# Side-chain replacements in a minibinder against a phage virion morphogenesis protein

The target is a phage virion morphogenesis protein, or possibly one domain of it. Its binding site combines an exposed strand edge with largely hydrophobic surfaces on the surrounding helices.

Target sequence: MADNLREFENYMRKLPEKIKSAVRVSLERIGAYGVSKLSEGFKTEGRSLGVEWKPVKESYLRQKIKKGFSEKTLHRTTTLAQSFHSKATDTQVQIGTPVPYAIYHEYGTKKMSARPFMKPLAQYLQERAISQIFKKTLSEVL

Starting minibinder, 65 residues: MLVLIPEVIKTKDGWYPIDMTVKLVDPDNLTEEEKKAFNLSEIIYDVLKEAIGEDSEPVKSFLAQ

Predicted structure:
Amino acid sequence: MADNLREFENYMRKLPEKIKSAVRVSLERIGAYGVSKLSEGFKTEGRSLGVEWKPVKESYLRQKIKKGFSEKTLHRTTTLAQSFHSKATDTQVQIGTPVPYAIYHEYGTKKMSARPFMKPLAQYLQERAISQIFKKTLSEVL
Amino acid sequence: MLVLIPEVIKTKDGWYPIDMTVKLVDPDNLTEEEKKAFNLSEIIYDVLKEAIGEDSEPVKSFLAQ
Repeated sequence: MADNLREFENYMRKLPEKIKSAVRVSLERIGAYGVSKLSEGFKTEGRSLGVEWKPVKESYLRQKIKKGFSEKTLHRTTTLAQSFHSKATDTQVQIGTPVPYAIYHEYGTKKMSARPFMKPLAQYLQERAISQIFKKTLSEVL
Repeated sequence: MLVLIPEVIKTKDGWYPIDMTVKLVDPDNLTEEEKKAFNLSEIIYDVLKEAIGEDSEPVKSFLAQ
């Protein structure tokens, strides 16, 4: 077992062009999948990511709308939900957002309950999606 | 050993907490983080074995190089 894996790993340093391309495509697909899951997660208020975000109390929301405060909160959430993107190279994939307040949405503040999205996505990718995407993409080129 | 390993990178241009890199690691000297990484070599081997057979010449050639 270990000797076969080590020999395979030495060979992997000289990957054939098809395998290298499939790795690149897999990273791109992981990024696209993650962005799609984040968008769905915001539409379902966390549920599609396996989390349920606390609802804003109706009376508090009505008061904030009347004073214009909830409009700003809704605008920031919509902007965040639409801001996710991925970047992939031959060896790396990143998923995230340029929106500066995203981290406060994730962890919460003194005034806002946590509404996590990145940590649940990372767990979902690690548990299932990464393996499935690599297997599918490699199978398509072989 | 080829792995896909998460990295924590902070950038000035935003927040990108999901960041994963394909790396070549020494299987005889794995860090704790590397032990938890996705083993891409194993996934590639498993797919090649299923797709064209373990004893097929292309698989044998691929593994020998």

All structures and outcomes here come from computation, and none from measurement. Each mutant is built on and compared with the baseline, the best design up to that point.

## Asp19→Thr

Binder Asp19, on the second strand, hydrogen-bonds to target Gln92 and Gln94. The predicted effect of threonine on affinity is beneficial, and it joins the baseline. Thr19 keeps the bond to Gln94 and packs against both glutamines, while binder Thr21 takes up the bond to Gln92. Threonine's branched side chain probably suits the strand better while remaining polar.

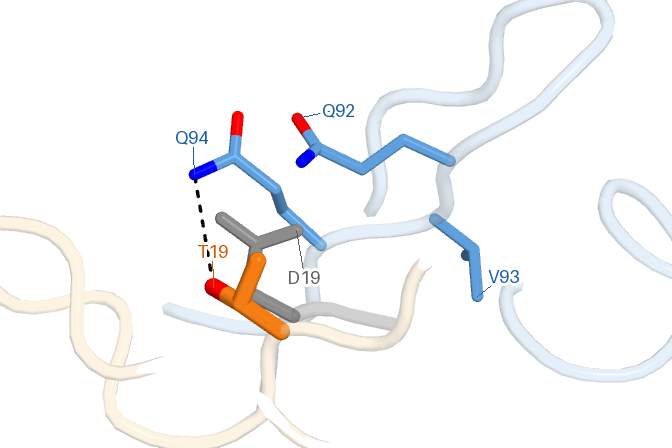
Asp19→Thr, with the old side chain in gray, the new one in orange and target Gln92, Val93 and Gln94 in blue. Throughout, dashed lines are the polar contacts of just the one model drawn; the text follows the consensus of the predictions, so the two can differ.

## Ile9→Tyr and Trp15→His

Binder loop residue Ile9 grazes target Gln92 and Gln94. Binder Trp15 makes a backbone hydrogen bond with target Thr97 and nestles among Ala102, Ile103, Glu106, Phe117 and Met118. The pair is a large predicted loss for binding and is dropped. The mutant cannot be placed reliably on the target. Smaller, more polar histidine may underfill the tryptophan's pocket, though the tyrosine could also contribute.

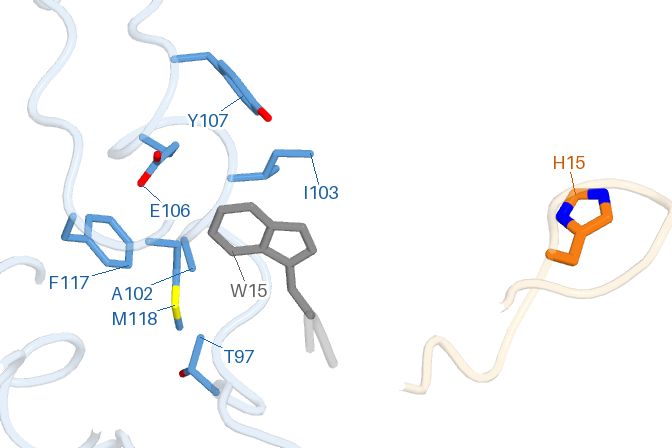
Trp15→His near target Thr97, Ile103, Phe117 and Met118, with the mutant laid onto the baseline pose.

## Pro17→Val and Ala51→Ile

Binder Pro17, in a loop, rests on target Met118, and helical Ala51 lightly touches target Tyr11 and Leu142. Where both replacements are made, predicted affinity is preserved, and the baseline stays. Val17 meets target Ile95 and Gly96, and Ile51 packs against Leu142. Binder Trp15 loses its backbone bond and some packing, which may cancel those gains.

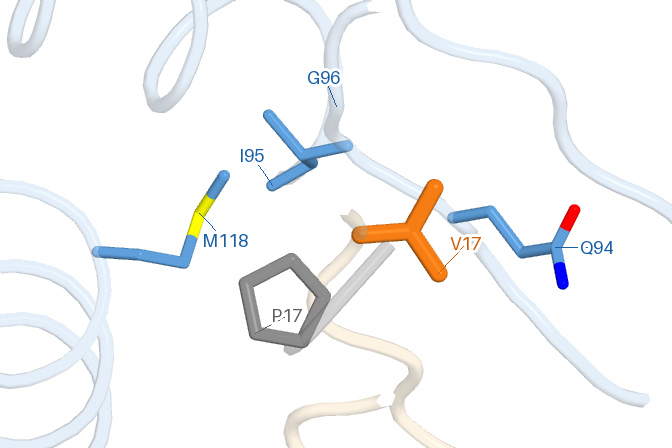
Pro17→Val beside target Ile95, Gly96 and Met118.

## Ile9→Ser and Pro58→Ile

Binder Ile9 has only glancing contacts, while Pro58, in the third helix, lies against target Phe8. No effect on affinity is expected from this pair, and neither is kept. Ser9 hydrogen-bonds to target Gln94, and Ile58 meets target Pro16. Hydrophobic contacts elsewhere are both made and broken, apparently in an even trade.

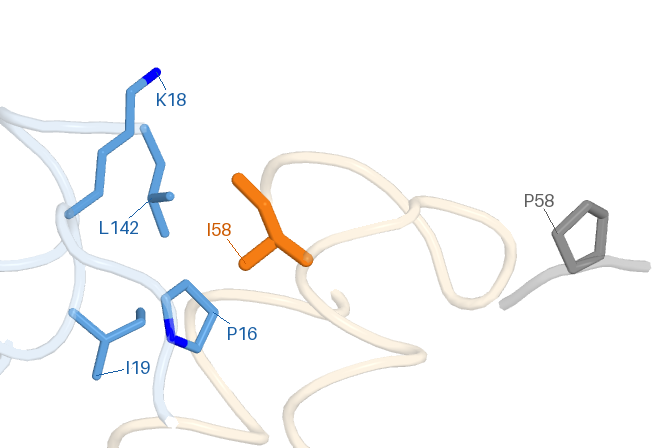
Pro58→Ile near target Pro16, Lys18 and Ile19, with the old binder laid onto the new pose.

## Phe38→Ile and Ile52→Phe

Binder loop residue Phe38 contacts target Ile130 and Ser131, and Ile52, in the second helix, contacts target Phe8 and Tyr11. Together the replacements are a predicted gain for binding, and both enter the baseline. Ile38 lies against target Gln126 and Ile130, while Phe52 only brushes target Leu142. Binder Leu2 now settles onto target Phe8, Tyr11 and Met12. This repacking may explain the gain, but neither replacement can be credited alone.

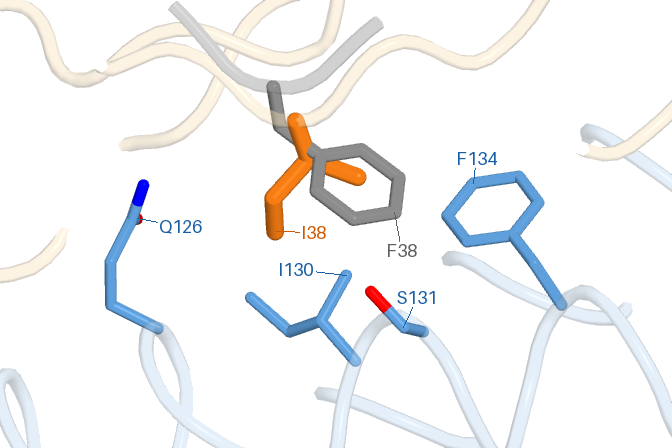
Phe38→Ile beside target Gln126, Ile130, Ser131 and Phe134.

## Ile18→Tyr

Binder Ile18 pairs its strand backbone with target Ile95 and tucks its side chain among Ile95, Met118, Leu121, Ala122 and Leu125. With tyrosine here, predicted affinity slips, so isoleucine stays. Tyr18 adds a hydrogen bond to target Gln126 but stops packing against Ile95 and Leu121, and binder Trp15 loses its backbone bond. The ring seems to fit this hollow poorly.

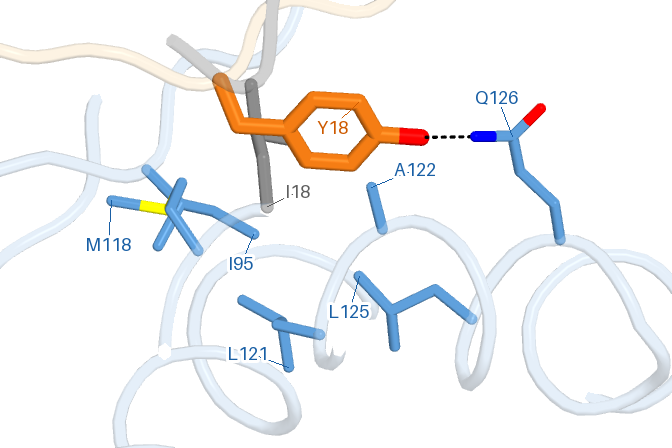
Ile18→Tyr among target Ile95, Met118, Leu121 and Gln126.

## Gln65→Glu

The binder's C-terminal Gln65 hydrogen-bonds to the backbone of target Tyr11 and lies against Tyr11, Lys14 and Leu15. The computed effect on affinity is detrimental, and glutamine stays. Glu65 retains only a faint contact with Lys14. Glutamate lacks the amide hydrogen-bond donor, which probably matters more than any attraction to the lysine.

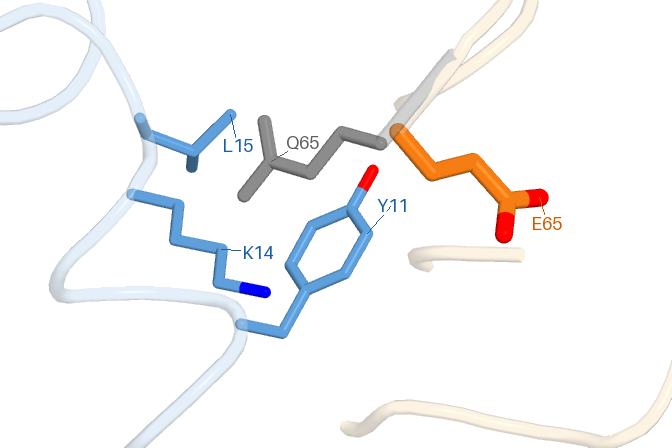
Gln65→Glu beside target Tyr11, Lys14 and Leu15.

## Leu4→Tyr

Binder Leu4, on the first strand, contacts target Leu27, Ile130 and Phe134. Tyrosine is a large modelled loss for binding and is not kept. Tyr4 finds no stable contact, and binder Leu2 leaves its patch on the target. A bulky ring with a polar tip probably cannot fit the leucine's hydrophobic space.

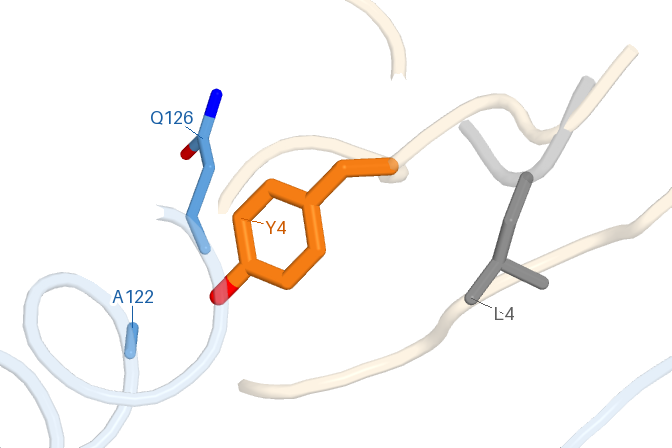
Leu4→Tyr with target Ala122 and Gln126, the old binder laid onto the new pose.

## Val22→Glu and Leu24→Lys

On the binder's second strand, Val22 touches target Phe8 and Thr91, and Leu24 touches target Glu7, Phe8 and Tyr11. Where both are replaced, predicted affinity falls steeply, and the baseline stands. Glu22 keeps the backbone bond to Thr91 but loses Phe8, and Lys24 makes no lasting contact. Charged side chains are likely poor partners for this aromatic patch.

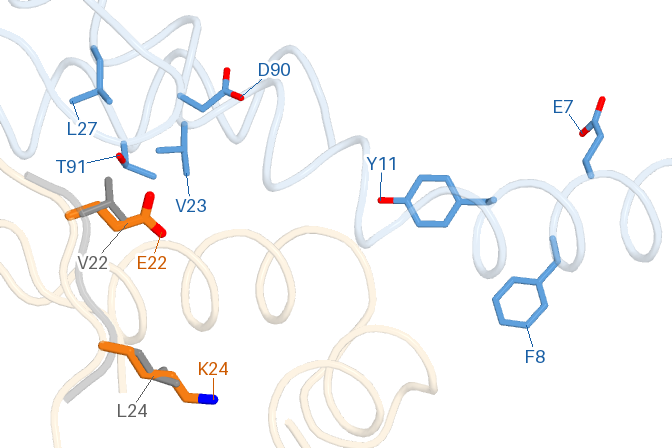
Val22→Glu and Leu24→Lys near target Glu7, Phe8, Tyr11 and Thr91.

## Ala37→Met

Binder Ala37 sits in a loop, just within reach of target Gln126. The predicted effect of methionine on affinity is detrimental, so alanine stays. Met37 makes the same marginal contact, leaving the result unexplained.

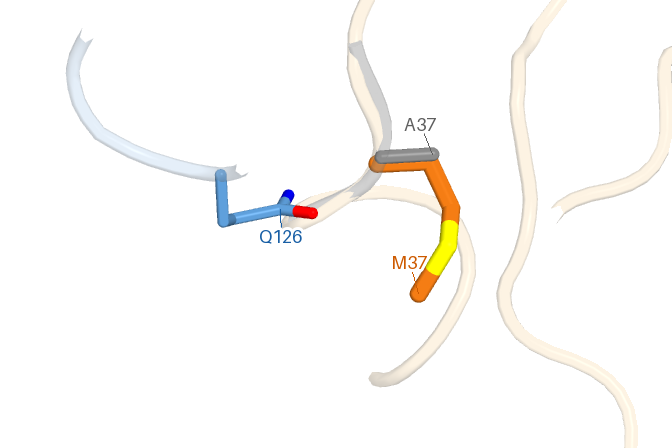
Ala37→Met beside target Gln126.

## Leu2→Tyr

Binder Leu2, on the first strand, rests on target Phe8, Tyr11 and Met12. Tyrosine is a predicted loss for binding and is set aside. Tyr2 has no stable partner, the binder shifts, and its Thr19 loses the hydrogen bond to target Gln94. The larger ring may be hard to accommodate against this helix.

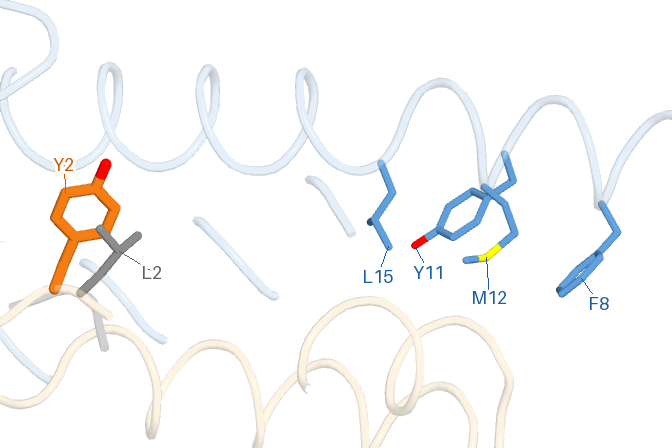
Leu2→Tyr near target Phe8, Tyr11, Met12 and Leu15.

## Trp15→Leu

Binder Trp15 occupies the pocket lined by target Ala102, Ile103, Glu106, Phe117 and Met118. Where leucine takes its place, computed affinity drops sharply, and tryptophan stays. Leu15 reaches most of the lining but loses Ile103 and the backbone bond to target Thr97. Hydrophobicity alone seems insufficient: the broad indole probably both fills the pocket and positions the loop.

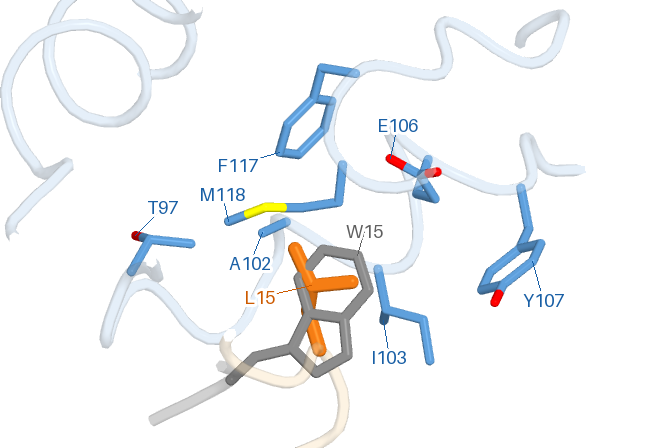
Trp15→Leu among target Thr97, Ile103, Glu106, Phe117 and Met118.

## Ile9→Ala

Binder Ile9 skims target Gln92 and Gln94. Alanine is predicted to be binding-neutral, and the baseline is unchanged. Ala9 still brushes Gln94, while binder Met20 loses its packing against target Val93. As the serine mutant also suggests, the isoleucine side chain probably contributes little.

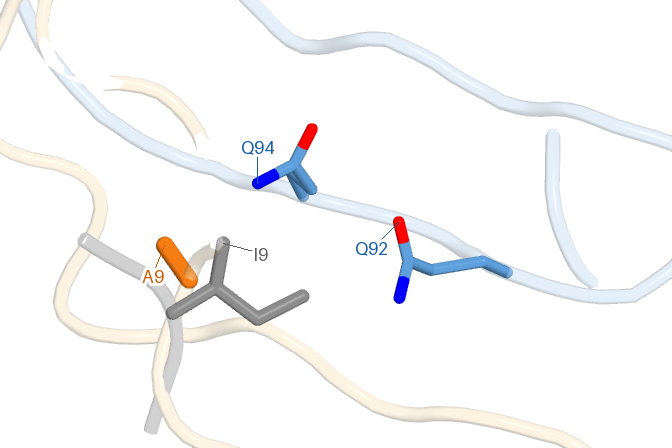
Ile9→Ala beside target Gln92 and Gln94.

## Val22→Glu

Binder Val22, which contacts target Phe8 and Thr91, is now replaced alone. Predicted affinity slips, and valine stays. Glu22 again keeps its backbone bond but loses Phe8, and binder Leu2 leaves its patch. A carboxylate appears unwelcome here by itself, and the steeper fall of the double mutant suggests that Leu24→Lys adds a further cost.

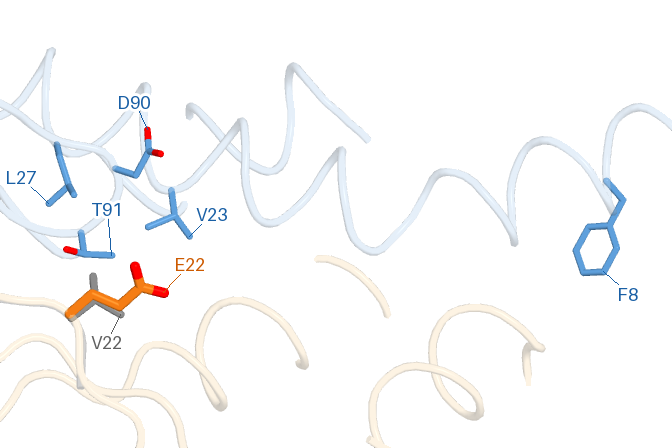
Val22→Glu near target Phe8, Val23, Leu27 and Thr91.

## Ile18→Lys

Binder Ile18 fills the hollow between target Ile95 and the helix bearing Leu121 and Leu125. The predicted effect of lysine on affinity is strongly detrimental, and it is dropped. Lys18 keeps the backbone pairing but packs only against target Met118 and Ala122, and binder Trp15 loses much of its pocket. Burying a charge likely costs even more than fitting a tyrosine here.

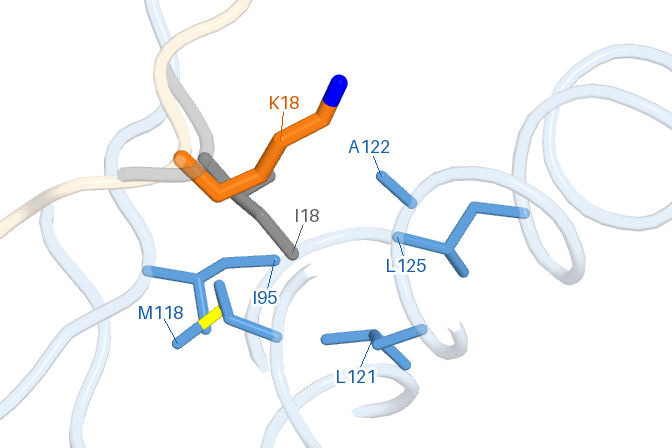
Ile18→Lys among target Ile95, Met118, Leu121, Ala122 and Leu125.

## Ser41→Asn and Phe62→Tyr

In the binder's helices, Ser41 grazes target Tyr11, and Phe62 leans on target Leu15. The pair is a large predicted loss for binding and is not carried forward. Asn41 hydrogen-bonds to Tyr11, but Tyr62 only skims the target, and binder Trp15 loses its backbone bond. The new polar groups may unsettle the wider fit, though their separate effects are unknown.

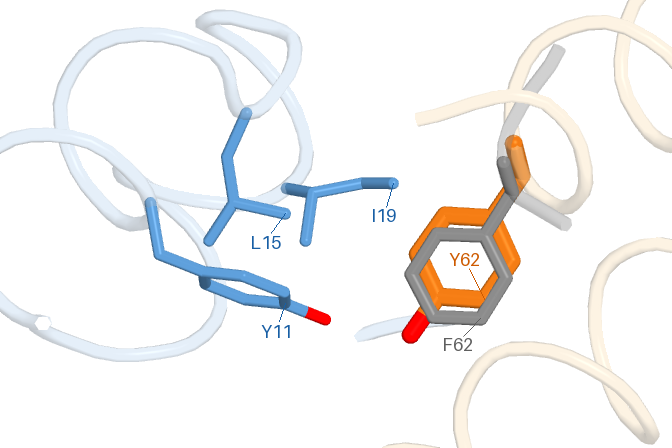
Phe62→Tyr beside target Tyr11, Leu15 and Ile19.

## Glu7→Phe and Leu48→Phe

Binder loop residue Glu7 lightly touches target Gln92, and Leu48, in the second helix, contacts target Leu142. Where both become phenylalanine, modelled affinity falls steeply, and neither is kept. The binder shifts, its Leu2 loses its packing, and neither ring finds a steady partner. Added bulk at either position could be responsible.

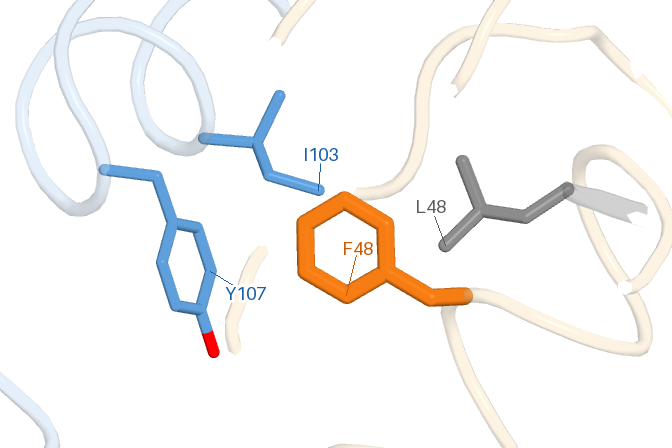
Leu48→Phe with target Ile103 and Tyr107, the old binder laid onto the new pose.

## Lys23→Ile and Phe62→Trp

Binder strand residue Lys23 just reaches target Phe8, and Phe62 rests on target Leu15. The expected effect on affinity is strongly detrimental, and the baseline stands. Ile23 holds no contact, Trp62 meets target Ile19 in place of Leu15, and binder Leu2 comes off its patch. Both mutants that enlarge Phe62 fare poorly, which hints at limited room, but each carries a second replacement.

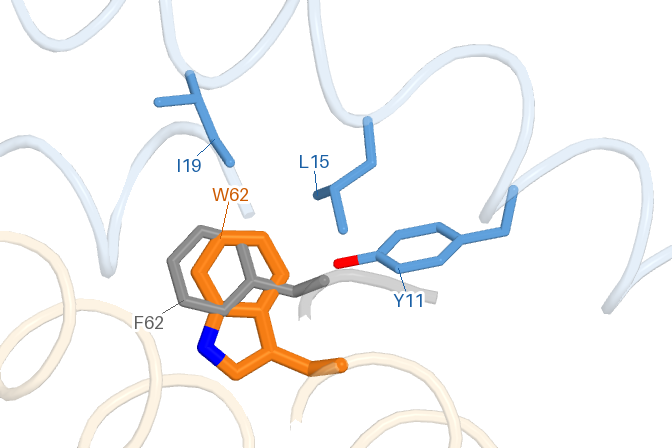
Phe62→Trp beside target Tyr11, Leu15 and Ile19.

## The resulting design

The best design overall carries Asp19→Thr, Phe38→Ile and Ile52→Phe, and its predicted binding is far better than that of the start.

Its sequence: MLVLIPEVIKTKDGWYPITMTVKLVDPDNLTEEEKKAINLSEIIYDVLKEAFGEDSEPVKSFLAQ

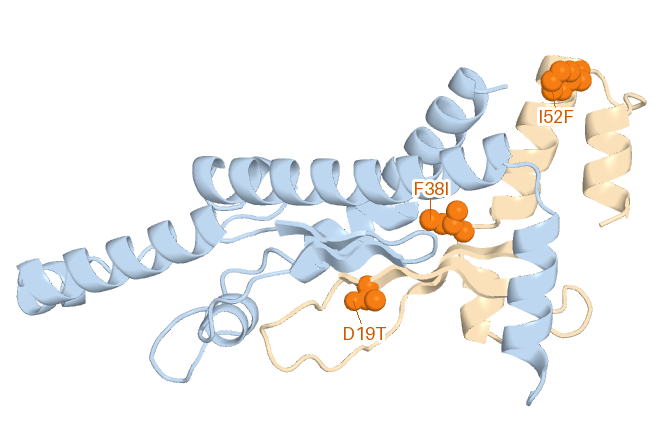
The whole final complex, with the target in pale blue, the binder in pale orange and the side chains that differ from the start as orange spheres.

## What this target wants from a binder

The predictions favor a binder strand whose residues 18, 20 and 22 pair with the backbone of target Ile95, Val93 and Thr91. Branched hydrophobic side chains suit binder positions 18 and 22, and threonine is preferred to aspartate at 19, facing the target's glutamines. Just before this strand, binder position 15 favors tryptophan for the pocket around target Ile103 and Phe117.

Around that core, the predictions favor binder leucines at 2 and 24 against target Phe8 and Tyr11, leucine at 4 against target Leu27, Ile130 and Phe134, and a glutamine amide at 65. Binder Ile38 and Phe52 are supported only as a pair, and the case for keeping Leu48 and Phe62 also rests on double mutants. Binder position 9 tolerates small side chains.

The changes to avoid in the binder are charge at 18, 22, 65 and probably 24, tyrosine at 2, 4 or 18, a smaller residue at 15, and methionine at 37. A new hydrogen bond is not enough to improve predicted binding when the packing around it is disturbed.